User: The target is a head decoration protein from Neisseriales: MHAQLKTEGSYQPVALLSGDAASAHLKPVVVLAGQALSAGAVLGTITASKKVLLSLAAASDGSEKPDLILAHDVDASAGDTDALAYFTGPFNSQALTLGTGHSLASVFEPLRAKGIYLD
The starting antibody Fv, numbered sequentially along each chain, is: VH: QVQLLESGGKLVKPGGSLRLSCAASGFTFSDYDMIWIRQAPGKGLEWISYISESGTEIIYADSLMGRFTISRDNAKNSLYLQMNSLRTEDTAVYYCARAKSLTITGGENIEYIDHWGQGTLVTVSS VL: DIVMTQSPLSLPVTPGEPASISCRSSQSLEVSGGVGYLEWYLQKPGQSPQLLIYLAMLRYSGVPDRFSGSGSGTDFTLKISRVEAEDAGVYYCMQSKEGPYTFGGGTKVEIK

Computed backbone of the complex, before any changes:
Amino acid sequence: MHAQLKTEGSYQPVALLSGDAASAHLKPVVVLAGQALSAGAVLGTITASKKVLLSLAAASDGSEKPDLILAHDVDASAGDTDALAYFTGPFNSQALTLGTGHSLASVFEPLRAKGIYLD
Amino acid sequence: QVQLLESGGKLVKPGGSLRLSCAASGFTFSDYDMIWIRQAPGKGLEWISYISESGTEIIYADSLMGRFTISRDNAKNSLYLQMNSLRTEDTAVYYCARAKSLTITGGENIEYIDHWGQGTLVTVSS
Amino acid sequence: DIVMTQSPLSLPVTPGEPASISCRSSQSLEVSGGVGYLEWYLQKPGQSPQLLIYLAMLRYSGVPDRFSGSGSGTDFTLKISRVEAEDAGVYYCMQSKEGPYTFGGGTKVEIK
Repeated sequence: MHAQLKTEGSYQPVALLSGDAASAHLKPVVVLAGQALSAGAVLGTITASKKVLLSLAAASDGSEKPDLILAHDVDASAGDTDALAYFTGPFNSQALTLGTGHSLASVFEPLRAKGIYLD
Repeated sequence: QVQLLESGGKLVKPGGSLRLSCAASGFTFSDYDMIWIRQAPGKGLEWISYISESGTEIIYADSLMGRFTISRDNAKNSLYLQMNSLRTEDTAVYYCARAKSLTITGGENIEYIDHWGQGTLVTVSS
Repeated sequence: DIVMTQSPLSLPVTPGEPASISCRSSQSLEVSGGVGYLEWYLQKPGQSPQLLIYLAMLRYSGVPDRFSGSGSGTDFTLKISRVEAEDAGVYYCMQSKEGPYTFGGGTKVEIK
């Protein structure tokens, strides 16, 4: 069923985008095997492989740096999984999922520098 | 593991009726929208009908003009297509297909066909 | 209805060589954020269609990474980086923006 024929597409407890959706841009990513994440997860990118996972502050492979926001739920428990992530746009900070060691304060400037703005 | 198995295709005369069935297994049938698609011999693919997971929304291609009825029985994991007033141009392989949904945060609902059955041949000929 | 036009109609390819298939839509298929309501299917000889790519660029589970999709708006491309014998068949694009879903006319990939 297409979105315009069905209103179920508005089912969101908290809106992830906080502003003009046209300024939010998506790109494909590969979510690392073993991850199971919800929309709004703040992702880091492993420098060597370019795969993404939940950004943890204690990581040392490049993924400790907040980089992207996951656009939909992803279950990569069975293996590497293609997904969509936002690399720009305005976001509702209350809708984000932060990895261990990160806070809204710690992700604010790294994300802003990439064009991702938290309210 | 997802399986869709169509049955009921056979030779019928113009003006006749035929009921196709699709047996689903390997997934929770009641969670998925379902679609019938046909392919005339040597031709491309044509979407013909859609039914939502609950059966409350039904859409037909305009070319059918009320001759076909889609239905589902979630207790039996089955999808049906009742075809009436058959014409020679209805000769085709009929595929049962499962629609997968993805919601992108920001309100976009996306639906696409992720699995097809093996097809059942309907021949309409004098 | 959204009209889908594929090219080429037939594509003979030597094993191990790349292949590229084009799909054009009569209306923009753009989703918010720059992805498209477009799928690619492969129908191998004697088989039903199988999903390869959805949302113009995401590989379906189990699809080899030699397959990639790209494009946005009205112009879309499927690429196979190194064609294998099992890739023979007819490739279809489909728009999933609005009902009725409509398909391209198909591209027959033949292995030489």

Reply: All the structures and binding effects here come from computation, not measurement.

User: What happens with VH Y50M and E57I plus VL G33V and L58N?

Reply: This mutant is inferior to the start by the score. Originally, VH Tyr50 rests on the target's Met1 and VH Glu57 grazes its Leu5. VL Gly33 forms a backbone hydrogen bond with target Leu26, and VL Leu58 lies against target Asp82, Ala83 and Leu84. The mutant cannot be placed reliably, so its contacts are unknown, though polar asparagine may be a poor substitute for leucine.

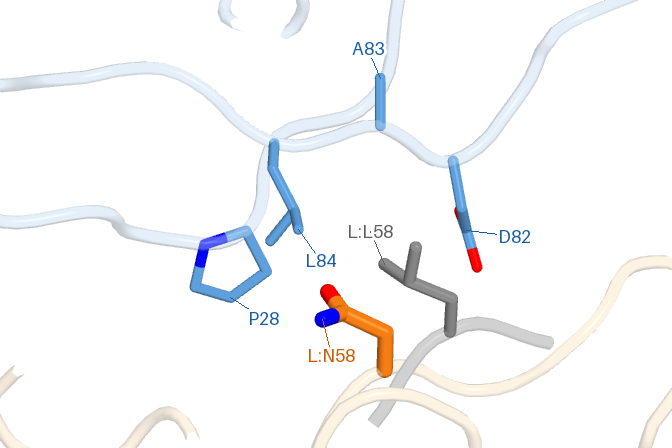
VL L58N is shown near target Pro28, Asp82, Ala83 and Leu84, with the old side chain gray, the new one orange and the target's residues blue. The close-ups each come from a single predicted structure, whose polar contacts are dashed; the description keeps to bonds found in a majority of the models.

User: And VL E98Q with Y101E?

Reply: Predicted affinity is higher, making this the best design so far. VL Glu98 only brushes the target's His2 and Gln4, and VL Tyr101 its Met1. Neither new residue holds a steady contact, and the pose shifts, so the contacts don't explain the gain.

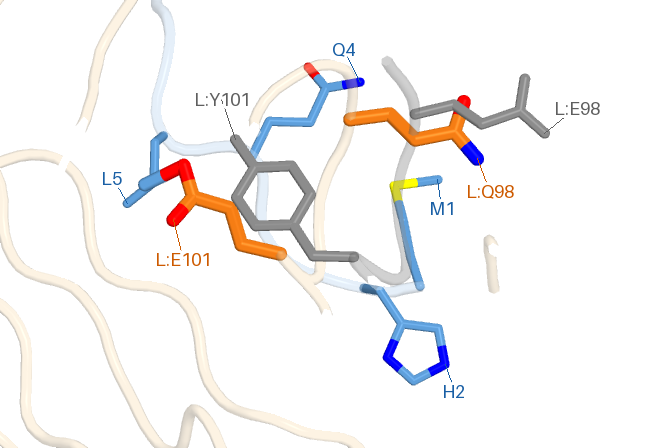
VL Y101E and E98Q appear with target Met1, His2, Gln4 and Leu5.

User: Building on that, what about VH T105G and N109I?

Reply: The pair is predicted to strengthen binding and is carried forward. VH Thr105 sits against target Leu16 and hydrogen-bonds to target Ala71 and Tyr86; glycine keeps only the backbone-to-backbone bond with Ala71. VH Asn109 has no lasting contact, whereas isoleucine reaches target Leu5. The pose moves, and VL Leu58 loses a contact with target Pro28. The new hydrophobic pairing may outweigh these losses, but neither replacement is tested alone.

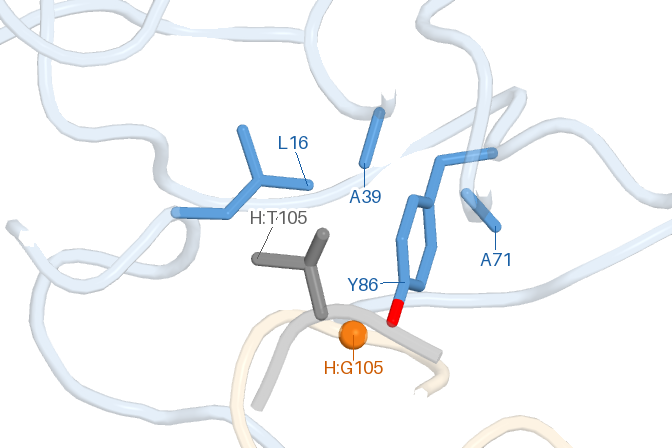
VH T105G is drawn with target Leu16, Ala39, Ala71 and Tyr86.

User: How do VL G33P and G99A fare?

Reply: They are predicted to weaken binding relative to the best design so far. Proline has no backbone NH and restricts the loop, which may be why VL Pro33 loses glycine's hydrogen bond to target Leu26. VL Ala99 gives up a faint touch on target Met1. VL Ser32 settles against Leu26, apparently without compensating.

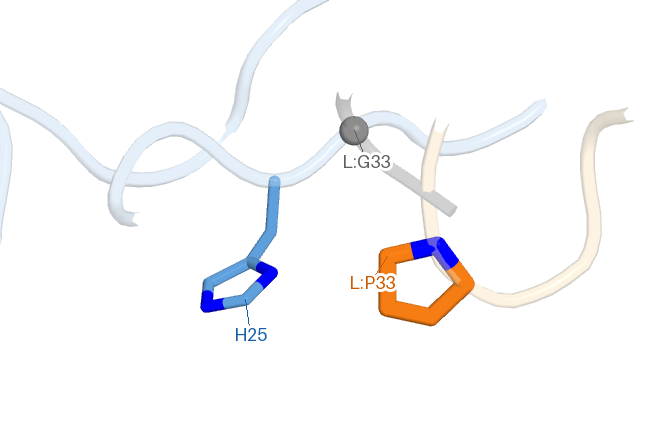
VL G33P is shown near target His25, with the old binder laid onto the new pose.

User: What about VH E53D with VL L55I?

Reply: Predicted affinity is essentially unchanged, so neither is kept. VH position 53 has no stable contact with either acid. VL Ile55 packs against target Leu84, which leucine only skims, and VL Tyr37 gains target Ala3. In the shifted pose, however, VL Val35 leaves Leu84, and VL Arg59 loses its packing and backbone hydrogen bond with target Asp82. Gains and losses seem to cancel.

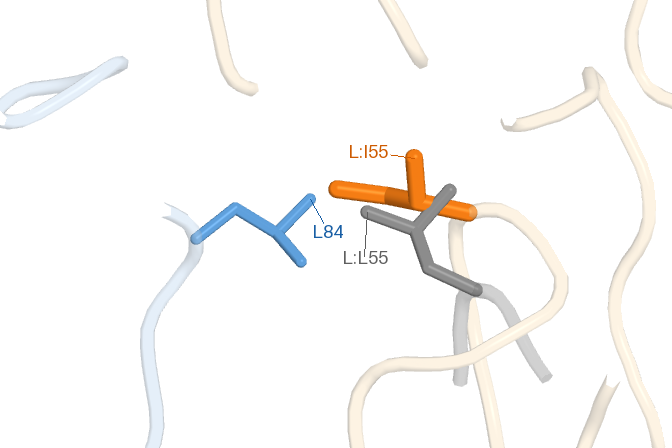
VL L55I appears beside target Leu84.

User: Suppose we make VH E111L and VL R59N.

Reply: That mutant is far inferior by the score. VL Arg59 forms a salt bridge and a backbone hydrogen bond with target Asp82, while short, neutral asparagine holds no contact. As the pose shifts, VL Val35, Met57 and Leu58 come away from target Leu84, Pro28 and Asp82, respectively. VH Leu111 packs against target His2, which glutamate only grazes, and contacts form with target Lys6 and Ala24. Losing the charge pair plausibly loosens the whole VL patch.

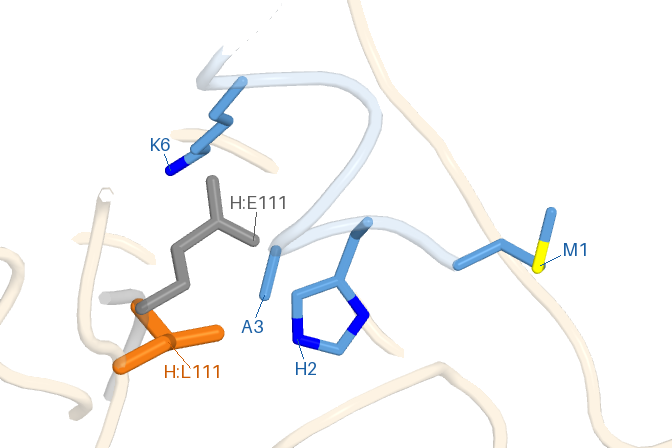
VH E111L is drawn with target Met1, His2, Ala3 and Lys6.

User: And VH T56D, L102I and I109R with VL Q98E?

Reply: Predicted affinity falls. VH Leu102 rests on target His72 and VH Ile109 on target Leu5, and both contacts vanish as the pose changes. Isoleucine branches closer to the backbone than leucine, and charged arginine is a poor partner for Leu5, so either could contribute. VH position 56 stays out of contact, and VL Glu98 drops glutamine's light touch on target Met1.

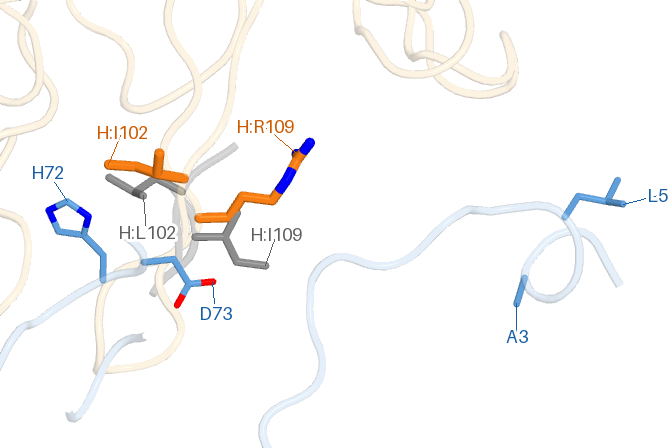
VH I109R and L102I are shown with target Ala3, Leu5, His72 and Asp73.

User: What do VH I110L and VL L58K do?

Reply: They are predicted to weaken binding greatly, and no dependable pose emerges. VH Ile110 is barely in reach of target His2, whereas VL Leu58 covers target Asp82, Ala83 and Leu84. Putting a charge on that partly hydrophobic surface is the likelier cause, even with an aspartate nearby.

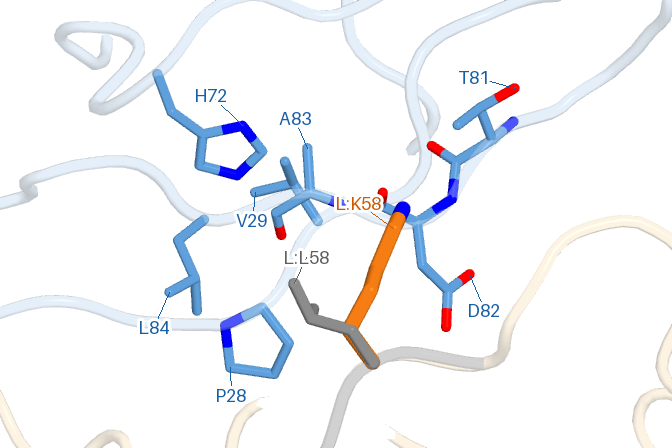
VL L58K, laid onto the earlier design's pose, is shown near target Pro28, Asp82, Ala83 and Leu84.

User: How about VL V35I and M57L?

Reply: The mutant is about level by the score and is not adopted. VL Ile35 contacts target Leu26 and Leu84 just as valine does, and VL Leu57 takes over from methionine on target Pro28. These spots seem to tolerate similar hydrophobic side chains.

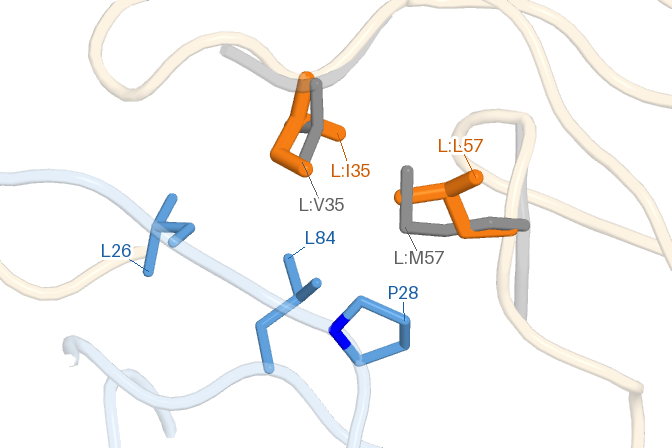
VL V35I and M57L appear with target Leu26, Pro28 and Leu84.

User: What follows from VH L102P and G106A?

Reply: Predicted affinity is much lower. Beforehand, VH Leu102 leans on target His72 and VH Gly106 has no steady partner; afterward, the binder's placement is too uncertain to read contacts. Proline may distort CDR-H3 as well as removing leucine's packing, though alanine's share is unknown.

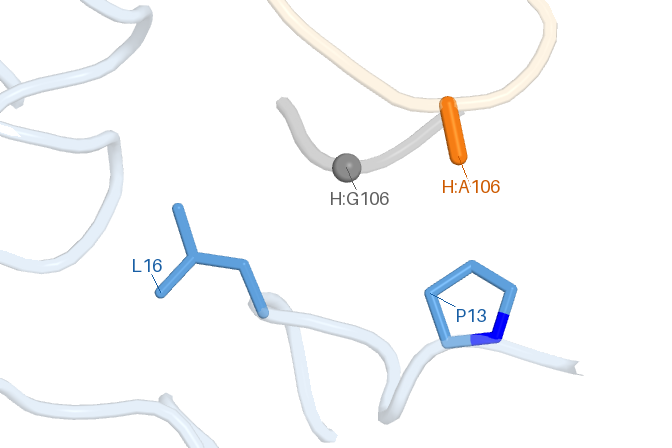
VH G106A, laid onto the earlier design's pose, is shown near target Pro13 and Leu16.

User: And VL L55F with L58F?

Reply: This pair is inferior by the score. VL Phe58 keeps target Leu84 but trades Asp82 and Ala83 for Leu26, Lys27 and Pro28. VL Phe55 grazes Leu26 instead of Leu84. VH Gly105 gains a hydrogen bond to target Tyr86, but VL Gly33 loses its bond to Leu26, and VL Val35 leaves both target leucines. The rings appear to displace their neighbors by shifting the pose.

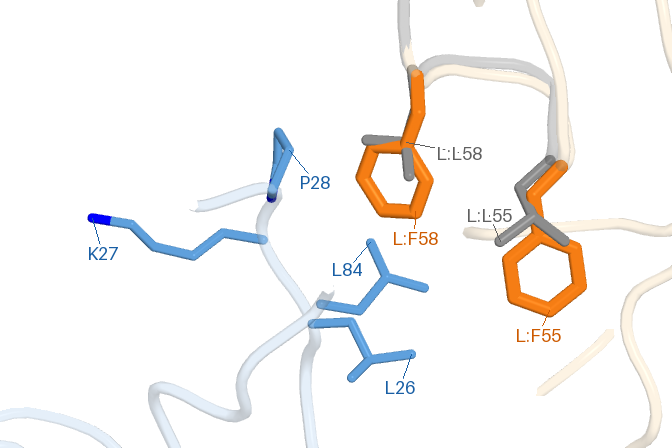
VL L58F and L55F are drawn with target Leu26, Lys27, Pro28 and Leu84, with the old binder laid onto the new pose.

User: What about VH E57D and G106F?

Reply: Binding is predicted to weaken. Neither original residue has a steady contact, while VH Asp57 meets target Leu5 and VH Phe106 meets target Leu17 and Ala21. In the altered pose, VH Asp33, Tyr50 and Ile59 also engage the target's N-terminal stretch. These added contacts leave the decline unexplained.

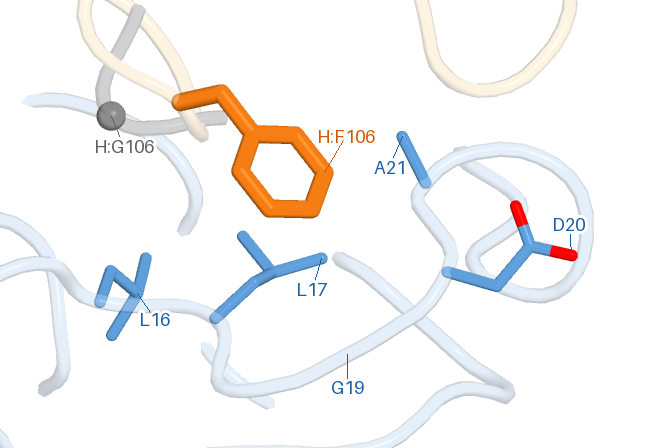
VH G106F appears with target Leu16, Leu17, Gly19, Asp20 and Ala21.

User: How does VH G105M with VL S32I compare?

Reply: It has lower predicted affinity than the best design so far. VH Met105 retains the backbone bond to target Ala71, packs against target Leu16 and Ala39, and hydrogen-bonds to target Tyr86. VL Ile32 brushes target Leu26, as serine does, and also Ala21. No lost contact accounts for the result, but as with threonine, extra contacts at VH 105 don't guarantee a better design.

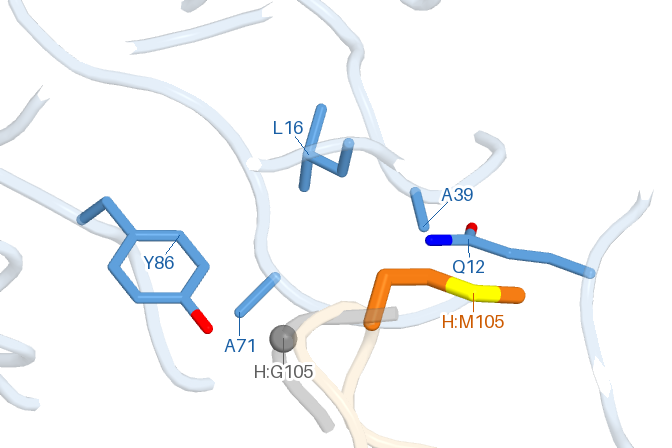
VH G105M is shown with target Gln12, Leu16, Ala39, Ala71 and Tyr86.

User: And VH G106S and I110V with VL S32Y and M57L?

Reply: This mutant is superior by the score and becomes the best design so far. Where glycine has no steady contact, VH Ser106 nestles against target Ala15 and hydrogen-bonds to the backbone of Leu16 and Leu17. A small hydroxyl side chain suits such exposed backbone. VL Tyr32 packs against target Ala21, replacing serine's faint touch on Leu26. VL Leu57 keeps target Pro28, and VH Val110 loses only a marginal contact with target His2. Serine and tyrosine are the likely contributors, though neither is isolated.

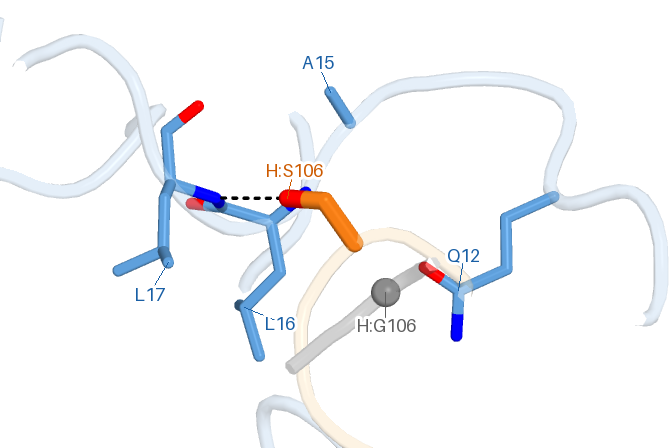
VH G106S is drawn with target Gln12, Ala15, Leu16 and Leu17.

User: From there, what do VH E53D and VL V31F do?

Reply: They leave predicted affinity about the same and are not kept. VH Asp53 loses glutamate's slight contact with target Met1, and VL Phe31 just reaches target Leu26, where valine has no partner. The pose shifts so that VL Tyr32 meets target Leu17 and hydrogen-bonds to Tyr86, with no evident net benefit.

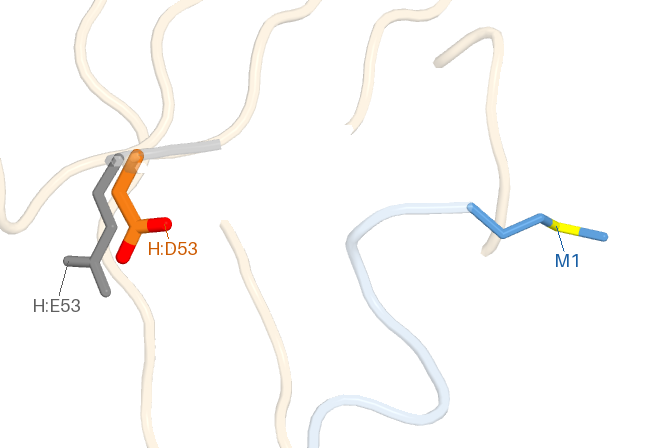
VH E53D appears near target Met1.

User: What about VH D33L, S101G and G105P with VL L57K?

Reply: These are predicted to weaken binding sharply. VH Pro105 contacts target Leu26 and Tyr86 but loses the backbone bond to Ala71, and neighboring VH Ser106 loses its hold on target Ala15, Leu16 and Leu17. VL Lys57 abandons target Pro28 and merely skims Asp82. VH position 101 stays out of contact. In the shifted pose, VH Leu33 gains target Leu5, and VL Tyr32 and Tyr54 form new hydrogen bonds, but these seem unable to offset a dislodged CDR-H3 and lost hydrophobic packing.

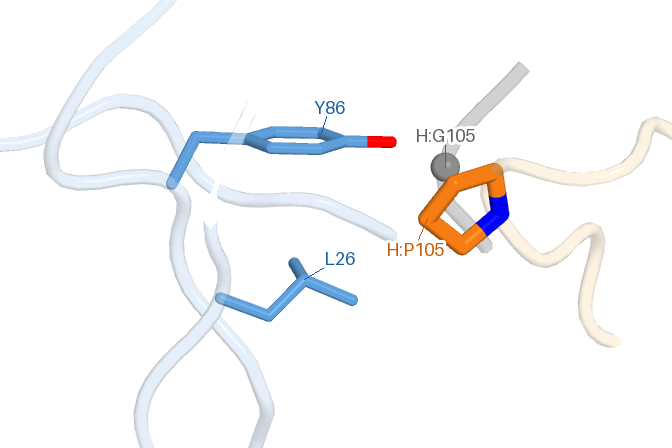
VH G105P is shown with target Leu26 and Tyr86, with the old binder laid onto the new pose.

User: And VH S52F and I109Y with VL L58V and G99L?

Reply: By the score, that mutant is far inferior. VH Phe52 newly contacts target Lys6. VH Tyr109 exchanges isoleucine's packing on target Lys6 and Gly9 for Ala3, Lys6 and Thr7, with a hydrogen bond to Thr7. VL Leu99 packs against target His2, which glycine only brushes. Meanwhile, the shorter VL Val58 loses target Ala83, and VL Arg59 loses its packing and backbone bond with Asp82. Added bulk at the target's N-terminus may pull the binder off that strand.

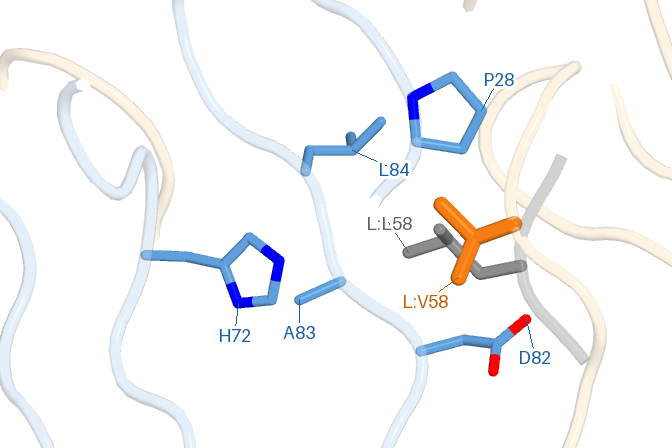
VL L58V is drawn with target Pro28, His72, Asp82, Ala83 and Leu84.

User: Which design is best overall, and what does this target want?

Reply: The best carries VH T105G, G106S, N109I and I110V with VL S32Y, M57L, E98Q and Y101E. Its predicted affinity is far higher than the start's, and its interface is modelled with confidence.

Its sequence is: VH: QVQLLESGGKLVKPGGSLRLSCAASGFTFSDYDMIWIRQAPGKGLEWISYISESGTEIIYADSLMGRFTISRDNAKNSLYLQMNSLRTEDTAVYYCARAKSLTIGSGEIVEYIDHWGQGTLVTVSS VL: DIVMTQSPLSLPVTPGEPASISCRSSQSLEVYGGVGYLEWYLQKPGQSPQLLIYLALLRYSGVPDRFSGSGSGTDFTLKISRVEAEDAGVYYCMQSKQGPETFGGGTKVEIK

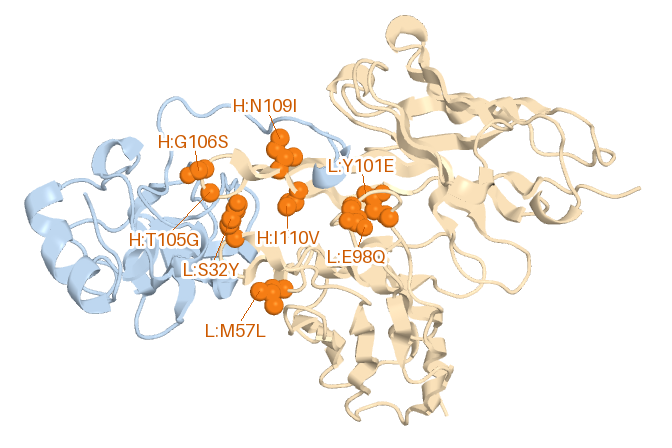
The whole final complex shows the target in pale blue and the binder in pale orange, with side chains that differ from the start as orange spheres.

The predictions favor an interface carried by CDR-H3, CDR-L1 and CDR-L2. In VH, they favor leucine at 102 against target His72, glycine at 105 bonding to the backbone of Ala71, and a small hydrogen-bonding serine at 106 for the backbone of Leu16 and Leu17. VH Ile109 supplies hydrophobic packing on target Lys6 and Gly9, supported by VH Tyr50 on Leu5 and VH Thr103 on Ser10.

In VL, they favor tyrosine at 32 on target Ala21, glycine at 33 for the backbone bond to Leu26, and leucine or methionine at 57 on Pro28. VL Leu58 covers target Asp82, Ala83 and Leu84, and every mutant replacing it is inferior by the score. VL Arg59 provides the positive charge for Asp82.

Because replacements come in groups, single causes remain inferences. Still, the predictions argue against proline at VH 102, VH 105 or VL 33, charges at VH 109, VL 57 or VL 58, and bulk that gains contacts while displacing the binder from target Leu26 or Asp82.